# Mutations in a nanobody against a plant alanyl-tRNA synthetase domain

A lone tryptophan stands out in the target site, a surface made of helices and adjoining loops. The target is an alanyl-tRNA synthetase class IIc N-terminal domain-containing protein from flowering plants (Mesangiospermae), possibly just one domain of it, and the binder is a 117-residue nanobody. None of these nanobodies has been made or assayed, so all structures and binding effects are computed.

Target sequence: MKGIEKFKKTAQDVQGKIFRGQDAFILWDTYGFPLDLTQLMAEERGLAVDVEGFNIAMNEARERCHLSTA

Starting nanobody: QVQLQESGGGLVQAGGSLRLSCAASGSTSGINFMGWYRQAPGKQRELVAVIIDGEAIYADSVKGRFTISRDNAKNTVYLQMDSLRPEDTAVYYCNANLFDDRPLQYWGQGTQVTVSS

Residues are numbered sequentially along each chain, not by an antibody scheme. Each mutant is built on and compared with the working design, the best one up to that point.

## Glu55 to Met

Changing Glu55 to Met in CDR2 leaves predicted binding about the same. The glutamate forms a salt bridge with target Lys8, whereas the methionine rests against target Ile4. Binder Asp53 gains a hydrogen bond to the backbone of target Met1, and binder Ile57 loses contact with target Leu37. These exchanges may cancel out, and Glu55 stays.

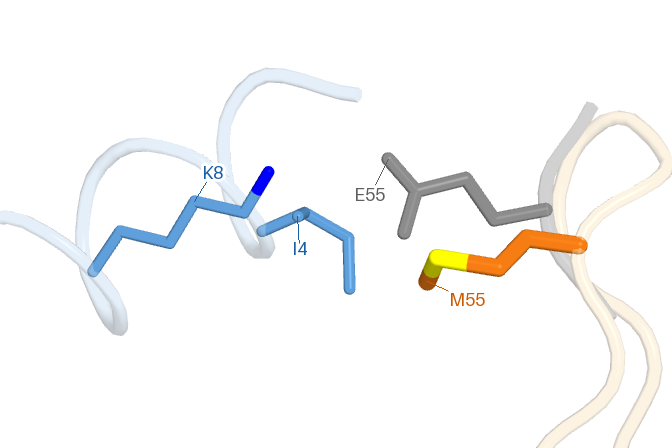
Glu55 to Met beside target Ile4 and Lys8, with the old side chain in gray, the new one in orange and target residues in blue. Dashes in these pictures mark polar contacts in a single prediction; some don't hold up in repeat predictions, and the text doesn't count them.

## Leu98 to Ser and Phe99 to Arg

The CDR3 pair Leu98 to Ser and Phe99 to Arg gives no clear predicted gain or loss. Neither residue at position 98 makes a lasting target contact. At position 99, packing moves from target Thr30 to Tyr31, so the long arginine side chain may substitute for the ring. Neither mutation is kept.

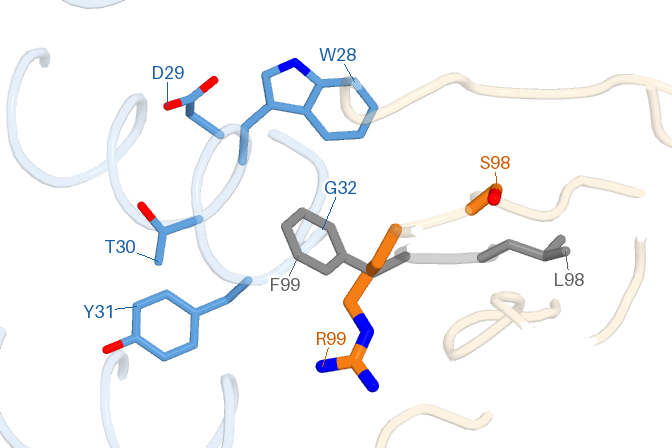
Leu98 to Ser and Phe99 to Arg, with the target stretch from Trp28 to Gly32.

## Ile52 to Arg and Asp53 to Tyr

With Ile52 to Arg and Asp53 to Tyr in CDR2, the nanobody is predicted to bind far worse. In the working design, Ile52 lies against target Ile4 and Phe33, while Asp53 only grazes target Lys2 and Ile4. The mutant cannot be placed reliably on the target and is dropped. A charge on that hydrophobic patch is a plausible cause, but this mutant does not separate the two mutations.

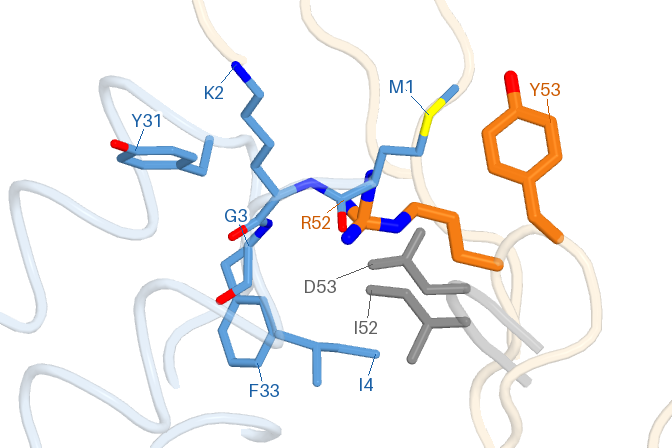
Ile52 to Arg and Asp53 to Tyr, with target Met1 through Ile4, Tyr31 and Phe33.

## Phe33 to Tyr

Binder Phe33 to Tyr, in CDR1, is about as likely to bind as the working design, by the model. The ring keeps its contact with target Pro34 but gives up Leu37. Binder Leu47 and Ile52 pick up target Asp36 and Leu37 respectively, while binder Leu47 and Ile57 lose target Leu40. The added hydroxyl seems tolerated without offering anything, and phenylalanine remains.

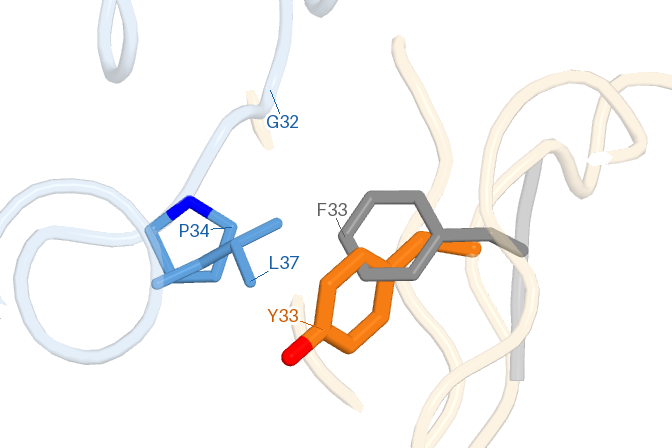
Binder Phe33 to Tyr near target Gly32, Pro34 and Leu37.

## Asp53 to Glu

Predicted binding is essentially unchanged by Asp53 to Glu in CDR2. Where the aspartate hardly reaches target Lys2 and Ile4, the longer glutamate packs against both and hydrogen-bonds to the backbone of target Gly3 and Ile4. Binder Leu47 also gains target Asp36, but binder Val50 and Ile57 lose target Leu37, which may offset the new bonds. The working design keeps aspartate.

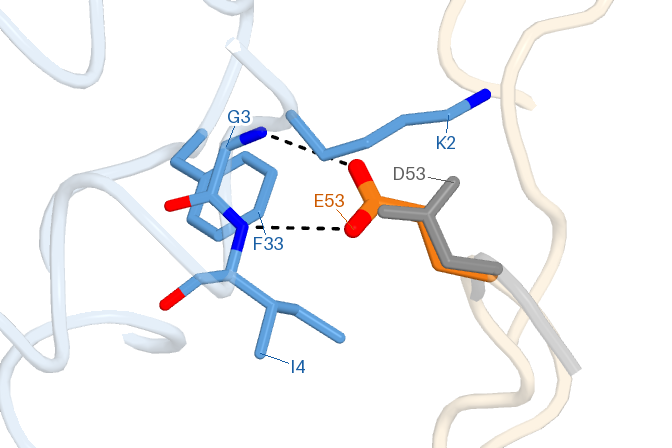
Asp53 to Glu with target Lys2, Gly3, Ile4 and Phe33.

## Phe99 to Ser

Phe99 to Ser makes a poorer predicted binder. The CDR3 phenylalanine leans on target Thr30, and serine has no persistent contact to replace this. Since arginine is tolerated here alongside Ser98, the position appears to need a side chain long enough to reach the target. Phe99 is retained.

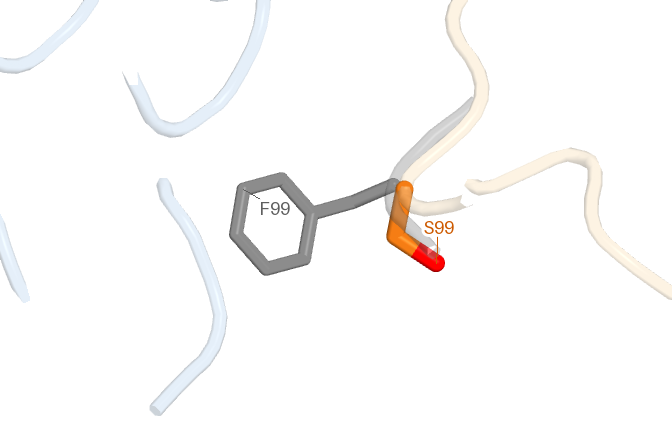
Phe99 to Ser, with the old binder superimposed on the new pose.

## Ile57 to Glu

A large predicted loss follows from Ile57 to Glu. This CDR2 isoleucine covers target Leu37, Leu40 and Met41, the hydrophobic face of a helix, and the mutant has no dependable bound arrangement. Burying a carboxylate there is probably costly, particularly with target Glu44 nearby. The mutation is discarded.

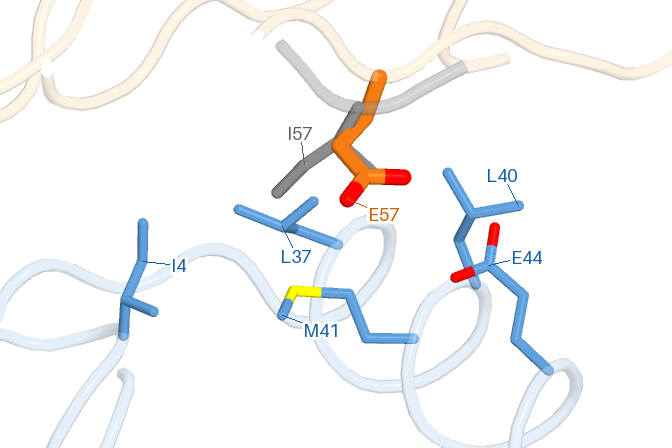
Ile57 to Glu with target Ile4, Leu37, Leu40, Met41 and Glu44.

## Ile52 to Val

The Ile52 to Val mutant is predicted to bind better and becomes the working design. Valine touches the same target residues as isoleucine, Ile4 and Phe33, so these contacts do not explain the gain. One possibility is that a slightly smaller hydrophobic side chain lets CDR2 settle more closely.

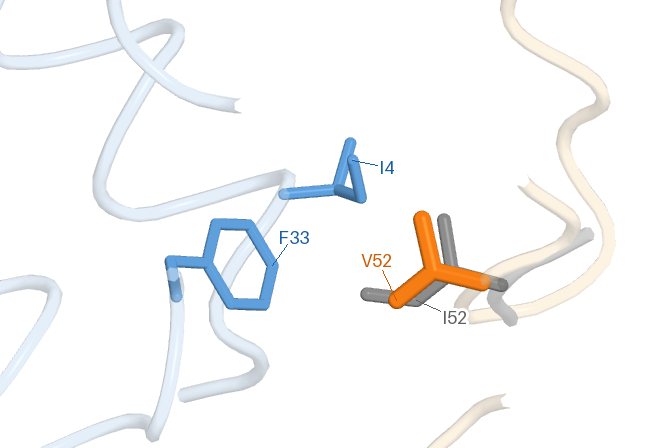
Ile52 to Val against target Ile4 and Phe33.

## Tyr58 to Trp

Tyr58 to Trp in CDR2 is far less likely to bind, by the model. The tyrosine only brushes target Leu40 and Glu44, and the tryptophan brushes Leu40 alone, too little to account for the result. Binder Phe33, however, loses target Gly32 and Phe33, suggesting that the larger ring disturbs the fit indirectly. Tyr58 stays.

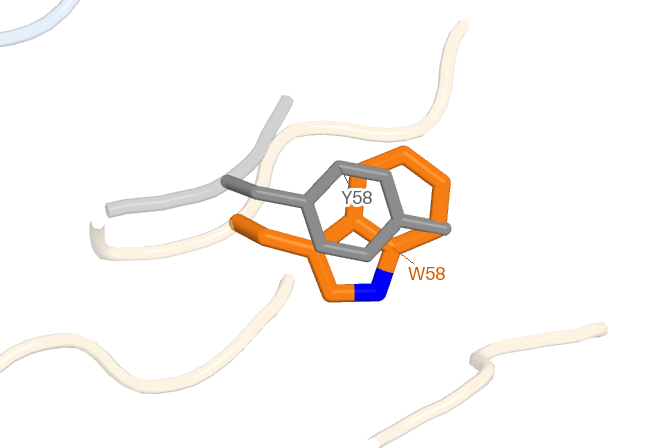
Tyr58 to Trp, with no target residue near enough to be shown.

## Asp53 to Glu alongside Val52

Made next to Val52, Asp53 to Glu is a predicted gain and is carried forward. The aspartate now packs against target Lys2 and Ile4. Glutamate extends this to target Gly3 and Phe33 and again hydrogen-bonds to the backbone of Gly3 and Ile4, while binder Glu55 gains contact with Ile4.

A carboxylate suits the start of a helix, where backbone NH groups lack their usual partners. The same mutation is neutral next to Ile52, so its predicted benefit evidently depends on the neighboring side chain.

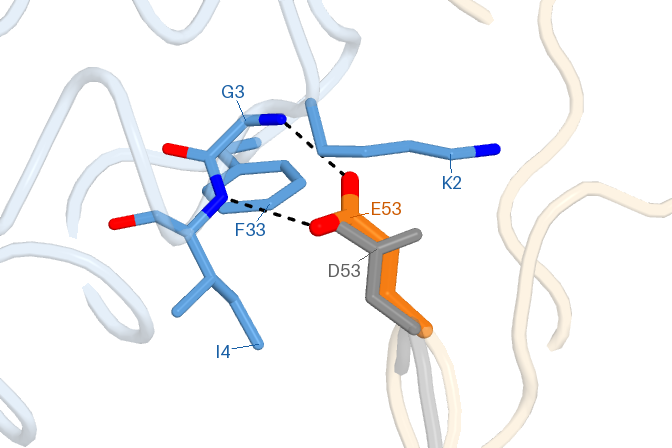
Asp53 to Glu beside target Lys2, Gly3, Ile4 and Phe33.

## Val52 to Arg

Val52 to Arg yields a much poorer predicted binder. Valine sits against target Phe33, whereas the arginine mutant finds no reliable position on the target. Here arginine is the only change, which supports the inference that a long, charged side chain does not suit this hydrophobic spot. Valine is retained.

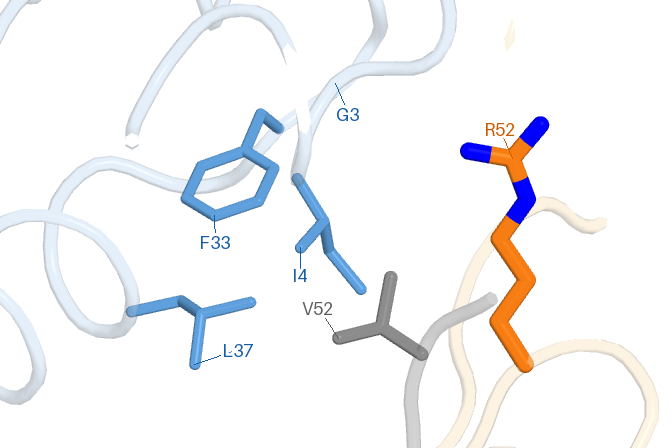
Val52 to Arg with target Gly3, Ile4, Phe33 and Leu37.

## Pro103 to Phe

In CDR3, Pro103 to Phe is predicted to bind worse. Proline rests on target Trp28, and phenylalanine leaves it for target Met58, Ala61 and Arg62. Binder Arg102 replaces Phe99 against target Asp29, and binder Ile57 gains target Leu37. The new contacts apparently do not make up for leaving the tryptophan, and the mutation is dropped.

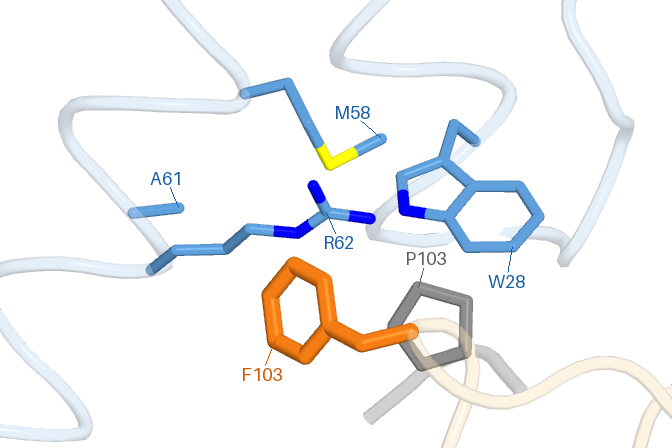
Pro103 to Phe with target Trp28, Met58, Ala61 and Arg62, the old binder being overlaid on the new pose.

## Gln105 to Phe

Gln105 to Phe, also in CDR3, brings a predicted loss. Glutamine only skims target Pro34, while phenylalanine packs against both Pro34 and Trp28. Binder Asn97 gains a hydrogen bond to the backbone of target Gly32, binder Pro103 takes over from binder Phe33 against that glycine, and binder Ile57 gains target Leu37. The contacts offer no clear reason for the loss. Gln105 stays.

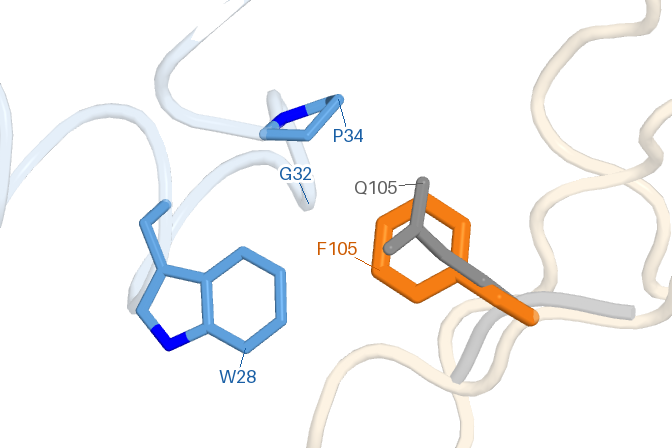
Gln105 to Phe near target Trp28, Gly32 and Pro34.

## Phe33 to Trp

The nanobody is predicted to bind far worse after its Phe33 to Trp mutation. In the working design, this ring nestles among target Gly32, Phe33, Pro34 and Leu37. Tryptophan keeps only the Pro34 packing, although it and binder Asn97 both hydrogen-bond to the backbone of target Gly32. The indole may be too large for a space that accepts phenylalanine or tyrosine, and it is not kept.

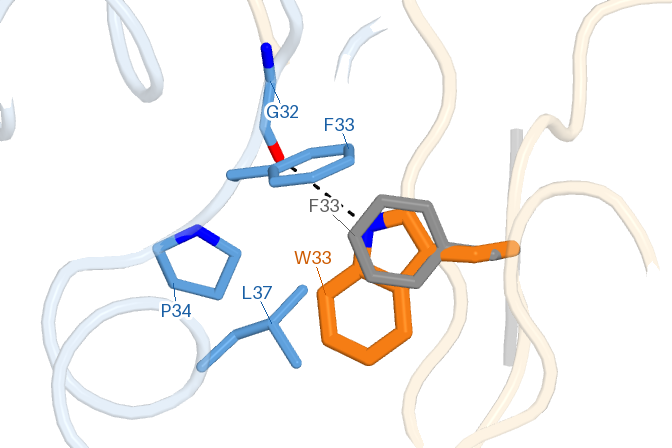
Binder Phe33 to Trp with target Gly32, Phe33, Pro34 and Leu37.

## Asn32 to Tyr and Tyr58 to Leu

Combining Asn32 to Tyr in CDR1 with Tyr58 to Leu in CDR2 makes binding less likely, by the model. Position 32 trades a hydrogen bond to the backbone of target Tyr31 for packing against target Phe33. Position 58 stays in marginal contact with target Leu40 and Glu44. Binder Val50 and Ile57 gain target Leu37, and binder Phe33 loses target Gly32. The missing hydrogen bond may matter, but either mutation could be responsible, and both are dropped.

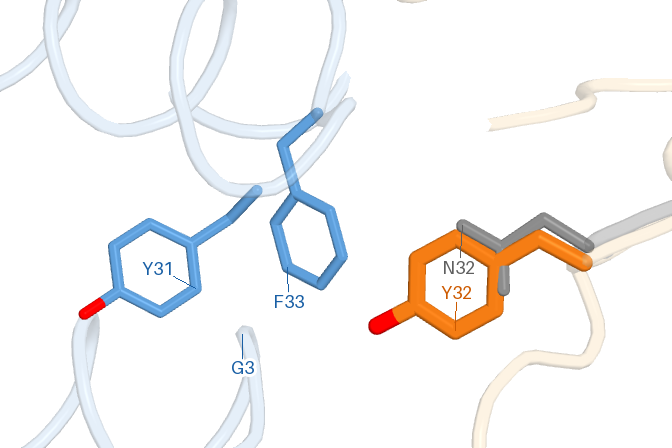
Asn32 to Tyr with target Gly3, Tyr31 and Phe33.

## Asp100 to Ser and Pro103 to His

Together, Asp100 to Ser and Pro103 to His give a better predicted binder, which becomes the working design. Position 100 has no stable target contact before or after. Histidine preserves the proline's contact with target Trp28, and also packs against target Asp29 and hydrogen-bonds to its backbone. Binder Arg102 gains a hydrogen bond to the backbone of target Thr30.

Outside CDR3, binder Ile57 and Lys63 gain packing with target Leu37 and Glu44 respectively, while binder Phe33 loses target Gly32 and Leu37 and binder Glu55 loses target Ile4. The new backbone bonds could explain the gain, but so could removing a negative charge from a loop that faces target Asp29. Neither mutation can be credited alone.

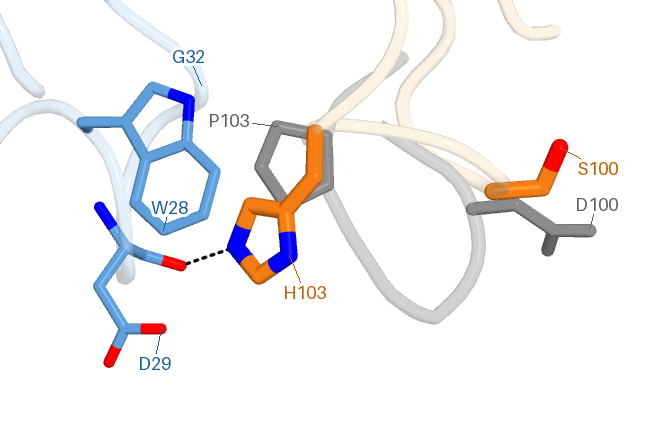
Asp100 to Ser and Pro103 to His, with target Trp28, Asp29 and Gly32.

## His103 to Trp

His103 to Trp causes a large predicted loss. The new side chain touches target Trp28 and Met58 but gives up both the packing and the hydrogen bond at target Asp29. The bond from binder Arg102 to target Thr30, the salt bridge from binder Glu55 to target Lys8 and the packing of binder Lys63 with target Glu44 also disappear. Binder Glu53 and Glu55 gain target Phe33 and Ile4 respectively. Like phenylalanine, tryptophan reaches toward target Met58 and may draw CDR3 out of place. His103 stays.

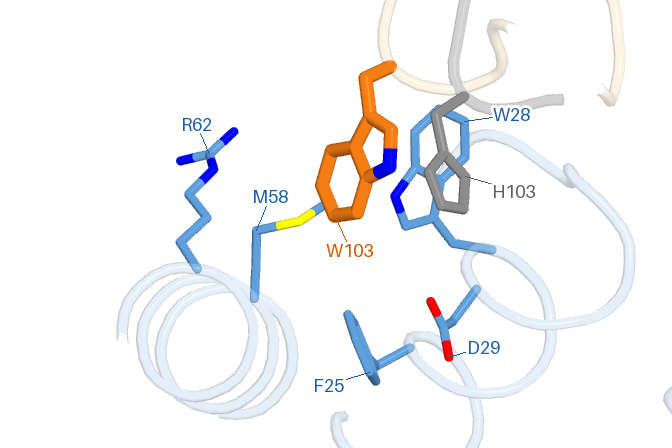
His103 to Trp with target Phe25, Trp28, Asp29, Met58 and Arg62.

## Phe33 to Pro

By the model, binder Phe33 to Pro is much less likely to bind. Proline keeps the contact with target Pro34 and adds Leu37, while binder Val52 and Glu55 gain target Leu37 and Ile4 respectively. However, neighboring binder Asn32 loses its hydrogen bond to target Tyr31, binder Glu55 its salt bridge to target Lys8, and binder Lys63 its packing with target Glu44. Proline removes the aromatic ring and restricts the backbone, which may reshape CDR1. The mutation is discarded.

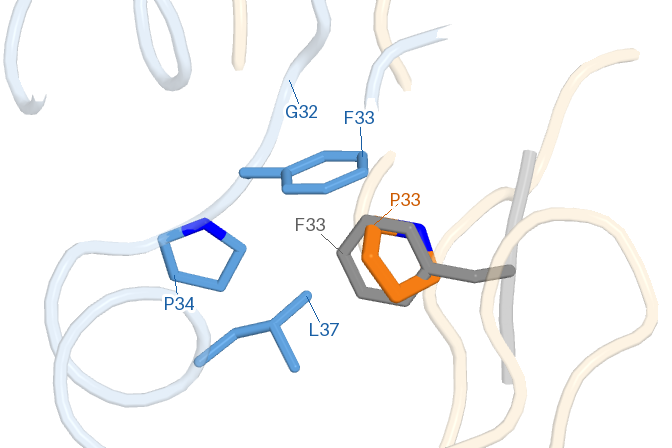
Binder Phe33 to Pro with target Gly32, Phe33, Pro34 and Leu37.

## The final design and what the target favors

The best design carries Ile52 to Val, Asp53 to Glu, Asp100 to Ser and Pro103 to His. It is predicted to bind far better than the starting nanobody, and its interface is modelled with confidence.

Final nanobody: QVQLQESGGGLVQAGGSLRLSCAASGSTSGINFMGWYRQAPGKQRELVAVIVEGEAIYADSVKGRFTISRDNAKNTVYLQMDSLRPEDTAVYYCNANLFSDRHLQYWGQGTQVTVSS

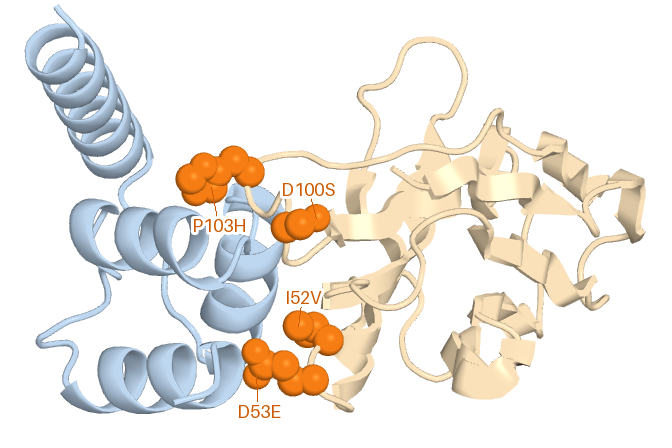
The whole final complex, with the target in pale blue, the binder in pale orange and the side chains that differ from the start as orange spheres.

The predictions favor a hydrophobic center built from moderately sized side chains. Binder Val52 meets target Ile4 and Phe33, binder Ile57 and framework Leu47 cover the target helix bearing Leu37 and Leu40, and a six-membered aromatic ring at binder position 33 lies on target Pro34.

Around this center, they favor polar side chains that reach the target backbone: Glu53, with valine beside it, to Gly3 and Ile4, Asn32 to Tyr31, Arg102 to Thr30, and His103 to Asp29. The histidine, introduced with Ser100, also stays against target Trp28. Binder Tyr37 hydrogen-bonds to target Asp36, and binder Lys63 and Glu55 form salt bridges with target Glu44 and Lys8, although methionine can replace Glu55 in the starting design at no clear predicted cost.

The predictions disfavor arginine at binder position 52, glutamate at 57, serine at 99, proline at 33, tryptophan at 33, 58 or 103, and phenylalanine at 103 or 105. In these models, the target rewards a close fit and hydrogen bonds to its backbone more than added aromatic bulk.